User: What surface of the target, a DUF2442 domain-containing protein from Pseudomonadota, does this 74-residue minibinder cover?

Target: MSTLAVELHPQAHSVTYTDSSIIVDLLDGRTITAPLVWFPKLSQANKEQLENWEFLGDGEGIHWPDIDEDLSIAGLLAGTH

Starting binder: DEIFDSYEELIAAMLELAEEEGVDAENFAFILEPDENGNSYLRPIFRDDEDDDTYMVEVAEIEDLGDDRYRLIQ

This is the structural model for those sequences.
Amino acid sequence: MSTLAVELHPQAHSVTYTDSSIIVDLLDGRTITAPLVWFPKLSQANKEQLENWEFLGDGEGIHWPDIDEDLSIAGLLAGTH
Amino acid sequence: DEIFDSYEELIAAMLELAEEEGVDAENFAFILEPDENGNSYLRPIFRDDEDDDTYMVEVAEIEDLGDDRYRLIQ
């Protein structure tokens, strides 16, 4: 049952950052690490703007209201930015 | 085998390895994917699929030691 539930869409669980990277933990246990420079609005944002994020859908995407940026988890896994 | 005392240290090591293989750090992303044995495989995310034989850090086995510590299995 649990493996079938995971095959629908990848879902984010949490978002963290380093100085140069965004780190996204997924509910299925995968962790994505990508350079912030792939996302110009994120790389130009300050700490408070980066920390103010919310899930889109059931974690299928991430939205940053202060900078009006969206990130698709499926897109990130596919290498699109 | 090398041990890292944080995920950030693991990231730094992976970026340095990618640069040693000729991949710019700003073009390198990766996924840690858990396996059925409790280890993780590091799989790169390629920004551009035009080059179908670009496999820089294709697979690296990472053990999650708990407490934000990681071992690169060589």

Reply: It covers an exposed strand edge and the surface on either side. The binder's second strand pairs with target Thr31 and Thr33, and its first helix lies over target Thr18 and Ile23. Binder Ala29 and Arg47 meet target Trp38. All structures and binding effects here come from prediction, not laboratory measurement.

User: Each round is compared with the reference, the best design so far. Does binding go down after the binder mutation Asn27Asp?

Reply: No, it is predicted to stay level. Either loop residue only grazes target Trp38, so the added charge seems to matter little. The reference stands.

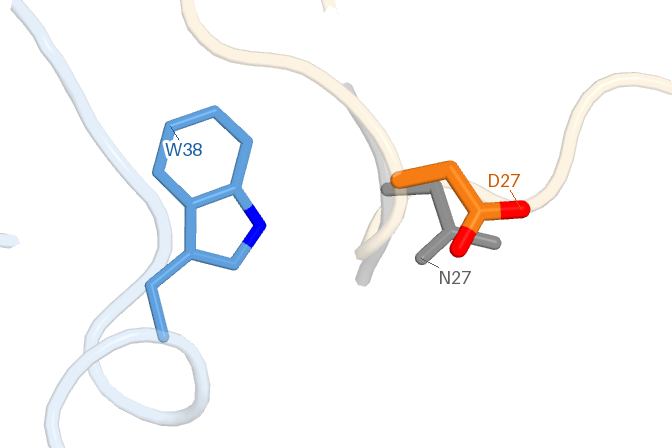
Asn27Asp beside target Trp38, with the old side chain gray, the new one orange and target residues blue. Dashes in these pictures mark polar contacts in a single prediction; some don't hold up in repeat predictions, and the text doesn't count them.

User: Would Leu32Lys bind better or worse than the reference?

Reply: Neither; it is modelled as about the same and is not kept. Both residues hydrogen-bond to target Thr31 through the backbone, which needs no particular side chain. Lysine adds side-chain contact with that threonine, to no evident benefit.

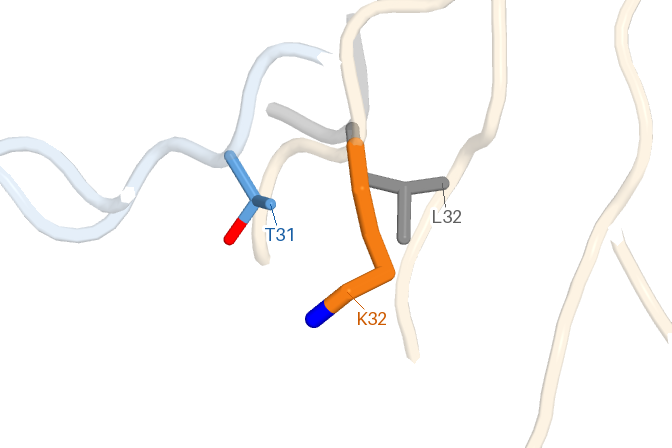
Leu32Lys beside target Thr31.

User: What is the verdict on Ala29Pro, Phe30Tyr, Leu32Tyr and Phe46Trp together?

Reply: Very unfavourable; predicted binding drops sharply, and the set is discarded. Previously, binder Ala29 touched target Ala34 and Trp38, Phe30 and Leu32 paired with the target strand, and Phe46 skimmed target Gly79. Now the binder cannot be placed reliably. Proline may distort the pairing strand, but no mutation can be singled out.

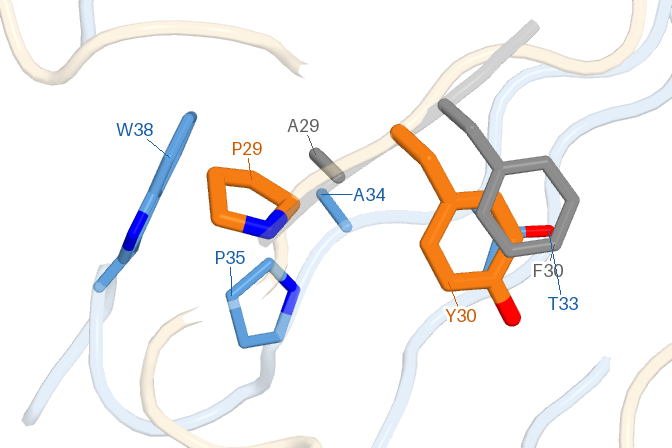
Ala29Pro and Phe30Tyr with target Thr33, Ala34, Pro35 and Trp38.

User: What's the likely effect of Ile11Val?

Reply: Likely no real change in predicted binding, so the reference stays. In the binder's first helix, isoleucine touches target Ile23 and Thr33. The shorter valine reaches only Thr33, suggesting the other contact is dispensable.

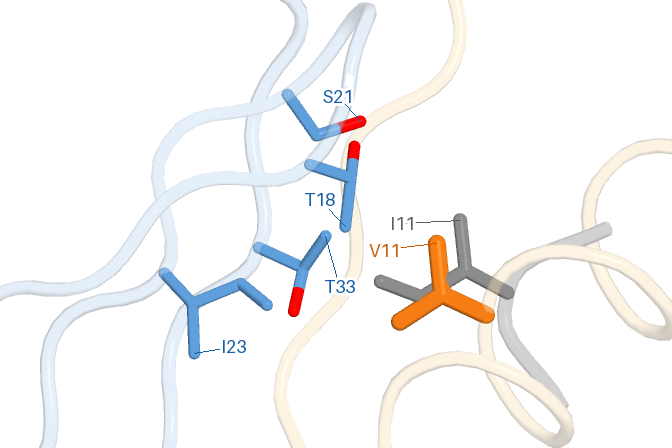
Ile11Val with target Thr18, Ser21, Ile23 and Thr33.

User: Does Ala29Phe lower binding?

Reply: Yes, predicted binding goes down, and alanine stays. The ring keeps alanine's contacts with target Ala34 and Trp38 and adds Ile32 and Gly79. Meanwhile, binder Arg47 shifts its hydrogen bond from target His81 to the Gly79 backbone. A rigid ring may crowd this site despite touching more of it.

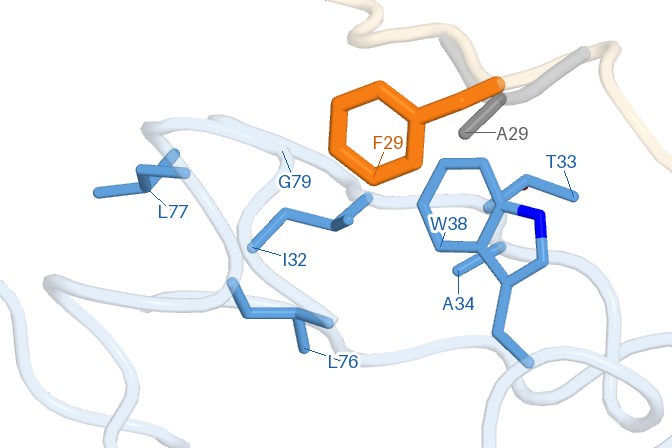
Ala29Phe among target Ile32, Ala34, Trp38 and Gly79.

User: Is Ile11Ala better or worse than the reference?

Reply: About the same in the prediction, and not adopted. Alanine loses target Ile23 and hardly reaches Thr33, while binder Ile31 moves from target Leu77 to Ile32. As with valine, bulk at binder position 11 appears unnecessary.

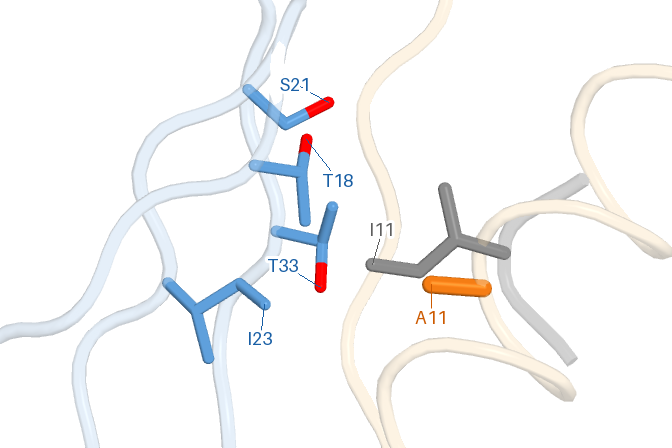
Ile11Ala with target Thr18, Ser21, Ile23 and Thr33.

User: How would you judge Phe28Val?

Reply: Favourable; computed binding goes up, and this becomes the reference. Both residues, in the binder's second strand, only brush target Pro35 and Trp38, so contacts don't explain the gain. Valine is compact and favors strand geometry, which may help.

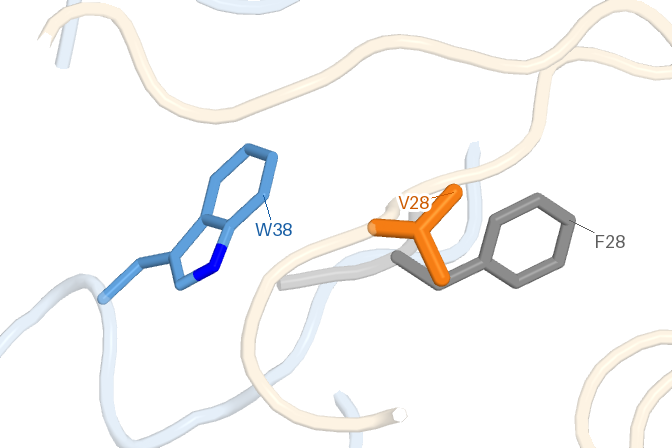
Phe28Val near target Trp38.

User: With Val28 in place, what is Asn27Asp likely to do?

Reply: Little to predicted binding, so asparagine remains. The two similarly sized side chains make the same faint contact with target Trp38.

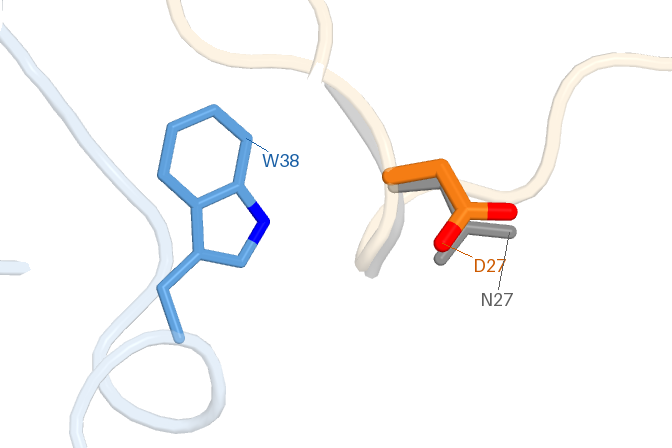
Asn27Asp near target Trp38.

User: Does binding fall with Leu32Lys on this reference?

Reply: No, it is expected to hold level, and the reference is unchanged. The backbone bond to target Thr31 persists, and lysine's long chain again rests against that residue.

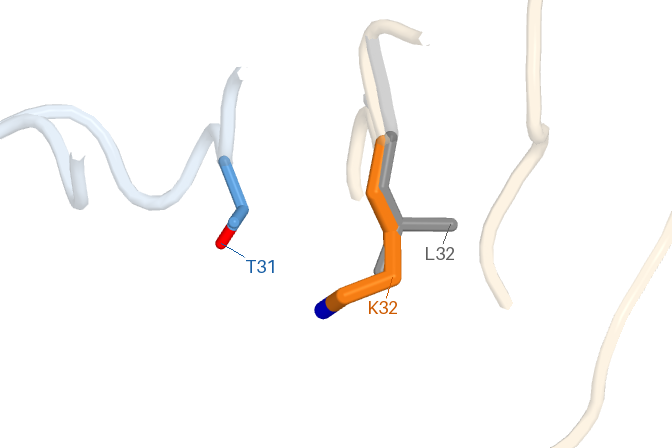
Leu32Lys next to target Thr31.

User: Would Arg47Gln do better or worse?

Reply: Neither, by prediction, so it is not kept. In the binder's third strand, glutamine preserves arginine's contact with target Trp38 and hydrogen bond to His81, and also leans against the histidine. A positive charge seems unnecessary here.

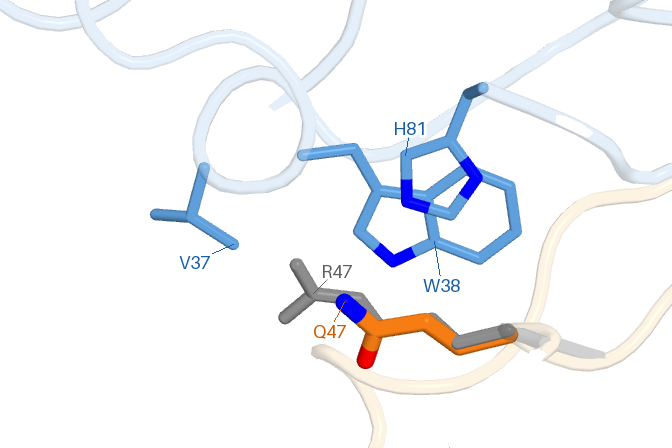
Arg47Gln with target Val37, Trp38 and His81.

User: What verdict would you give Ala29Met, Leu32Lys, Phe46Ile and Arg47Tyr combined?

Reply: Favourable; predicted binding rises, and all four enter the reference. Met29 keeps alanine's contacts with target Ala34 and Trp38 and extends to target Leu77, which binder Ile45 no longer touches. Flexible methionine may fit where phenylalanine's ring seemed awkward. Tyr47 gives up arginine's hydrogen bond to target His81 and lies against both His81 and Trp38, ring-shaped neighbours that could suit an aromatic residue.

Lys32 keeps the backbone bond to target Thr31 and adds its side-chain contact, while Ile46 loses phenylalanine's slight touch on target Trp38 and Gly79. Leu32Lys was neutral alone and the others are not isolated, so the credit belongs to the set.

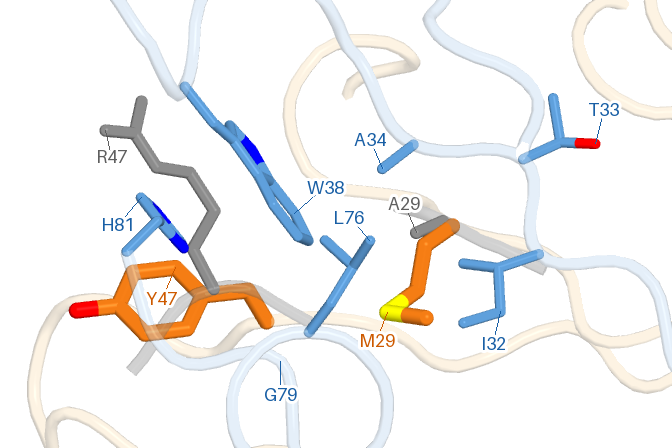
Ala29Met and Arg47Tyr with target Ala34, Trp38, Gly79 and His81.

User: What's the likely effect of Val28Tyr?

Reply: A large predicted loss, so valine stays. Tyrosine, like valine, only skims target Pro35 and Trp38, now with Thr33 too. Farther off, binder Tyr7 loses target Ile23 and its hydrogen bond to Thr33, and binder Glu8 leaves target Thr18. The ring may shift the binder and loosen its helix, consistent with valine also outdoing phenylalanine.

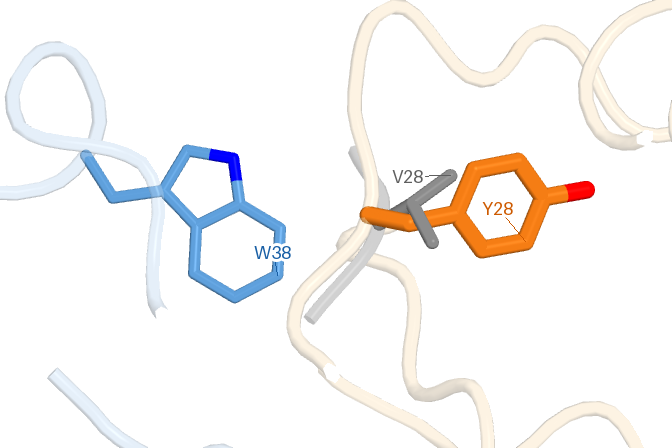
Val28Tyr near target Trp38.

User: Does Asn27Asp reduce binding on the current reference?

Reply: No, the prediction is again level, and asparagine is retained. Both residues remain at the fringe of target Trp38.

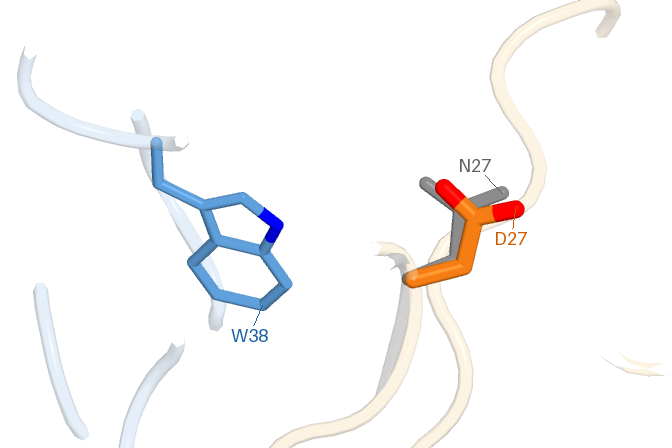
Asn27Asp alongside target Trp38.

User: Would Asn27Val bind better or worse?

Reply: Far worse than the reference in the prediction, so it is dropped. Where asparagine grazed target Trp38, valine presses against Trp38 and Pro35, but binder Tyr7 and Glu8 lose the same contacts as with Val28Tyr. Asparagine and aspartate readily adopt turn conformations that branched valine resists, so the loop may be changing shape.

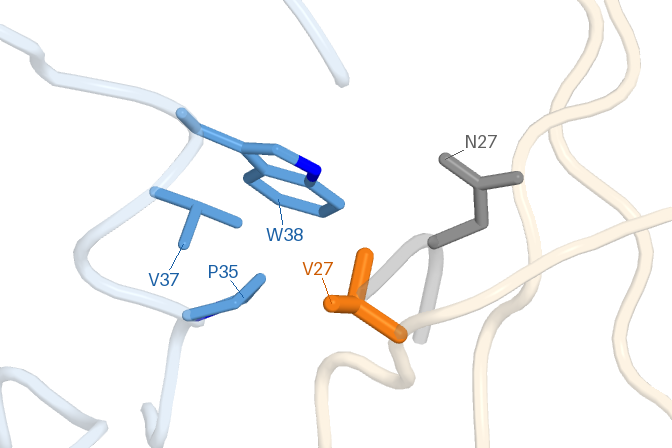
Asn27Val with target Pro35, Val37 and Trp38.

User: What is your verdict on Glu26Tyr?

Reply: Strongly unfavourable; computed binding falls steeply, and glutamate stays. In the binder's loop, Glu26 touches target Val37 and makes a hydrogen bond involving the backbone with target Trp38. Tyrosine holds no stable contact, and those same Tyr7 and Glu8 contacts go. Glu26 may anchor the binder's orientation.

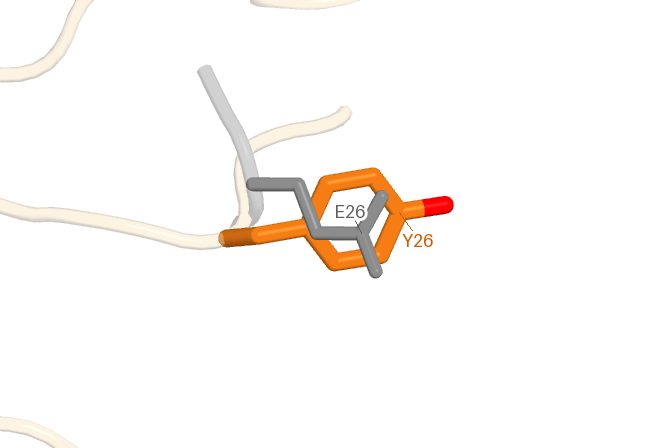
Glu26Tyr, with the old binder laid onto the new pose and no target residue close enough to draw.

User: What is likely to follow from Tyr7Met, Glu8Gln, Glu26Leu and Thr54Asn together?

Reply: A large loss in predicted binding, and none is kept. In the helix, Met7 retains contact with target Thr33 but lacks tyrosine's hydrogen-bonding hydroxyl and loses target Ile23 and Thr31. Gln8 removes a like charge near target Asp19, yet loses target Thr18. Leu26 gives up target Val37 and Trp38. Position 54, in the fourth strand, trades light contact with target Ala78 and Gly79 for Leu77. Losing Glu26 echoes the previous round, but the blame cannot be divided.

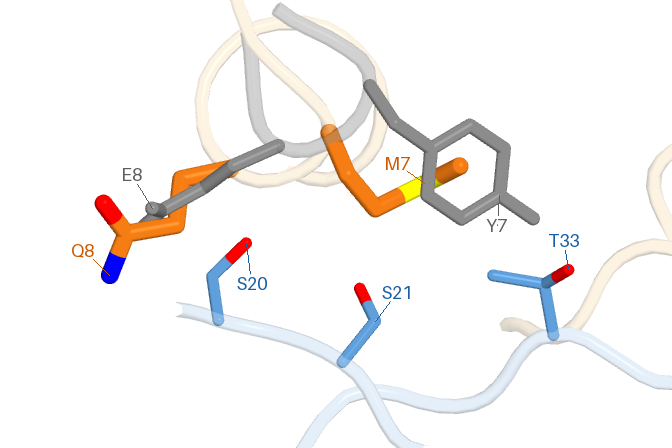
Tyr7Met and Glu8Gln near target Ser20, Ser21 and Thr33, with the old binder laid onto the new pose.

User: Which design is best overall?

Reply: The one carrying Phe28Val, Ala29Met, Leu32Lys, Phe46Ile and Arg47Tyr. It is predicted to bind far better than the start, with a confidently modelled interface.

Final binder: DEIFDSYEELIAAMLELAEEEGVDAENVMFIKEPDENGNSYLRPIIYDDEDDDTYMVEVAEIEDLGDDRYRLIQ

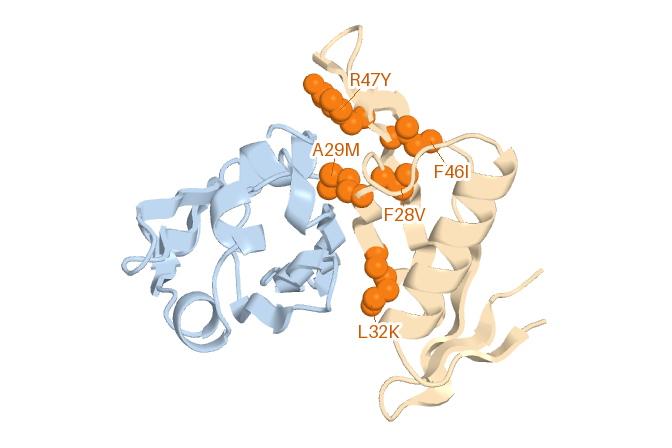
The whole final complex, with the target pale blue, the binder pale orange and side chains that differ from the start as orange spheres.

User: What does this target want from a binder?

Reply: The predictions favor a strand whose positions 30 and 32 pair through the backbone with target Thr33 and Thr31, with leucine or lysine acceptable at 32. One flank appears to rely on binder Tyr7, lying over target Ile23 and hydrogen-bonding to Thr33, while nearby position 11 can be small. On the other flank, around target Trp38, they favor glutamate at binder position 26, asparagine or aspartate at 27, and compact valine at 28. Flexible, hydrophobic Met29 and aromatic Tyr47 suit this patch, though they are supported only as part of a combination.

The predictions argue against aromatic rings at binder positions 26, 28 and 29, against valine at 27, and tentatively against proline in the pairing strand. Extra contact near target Trp38 looks a poor trade when it costs the helix its hold.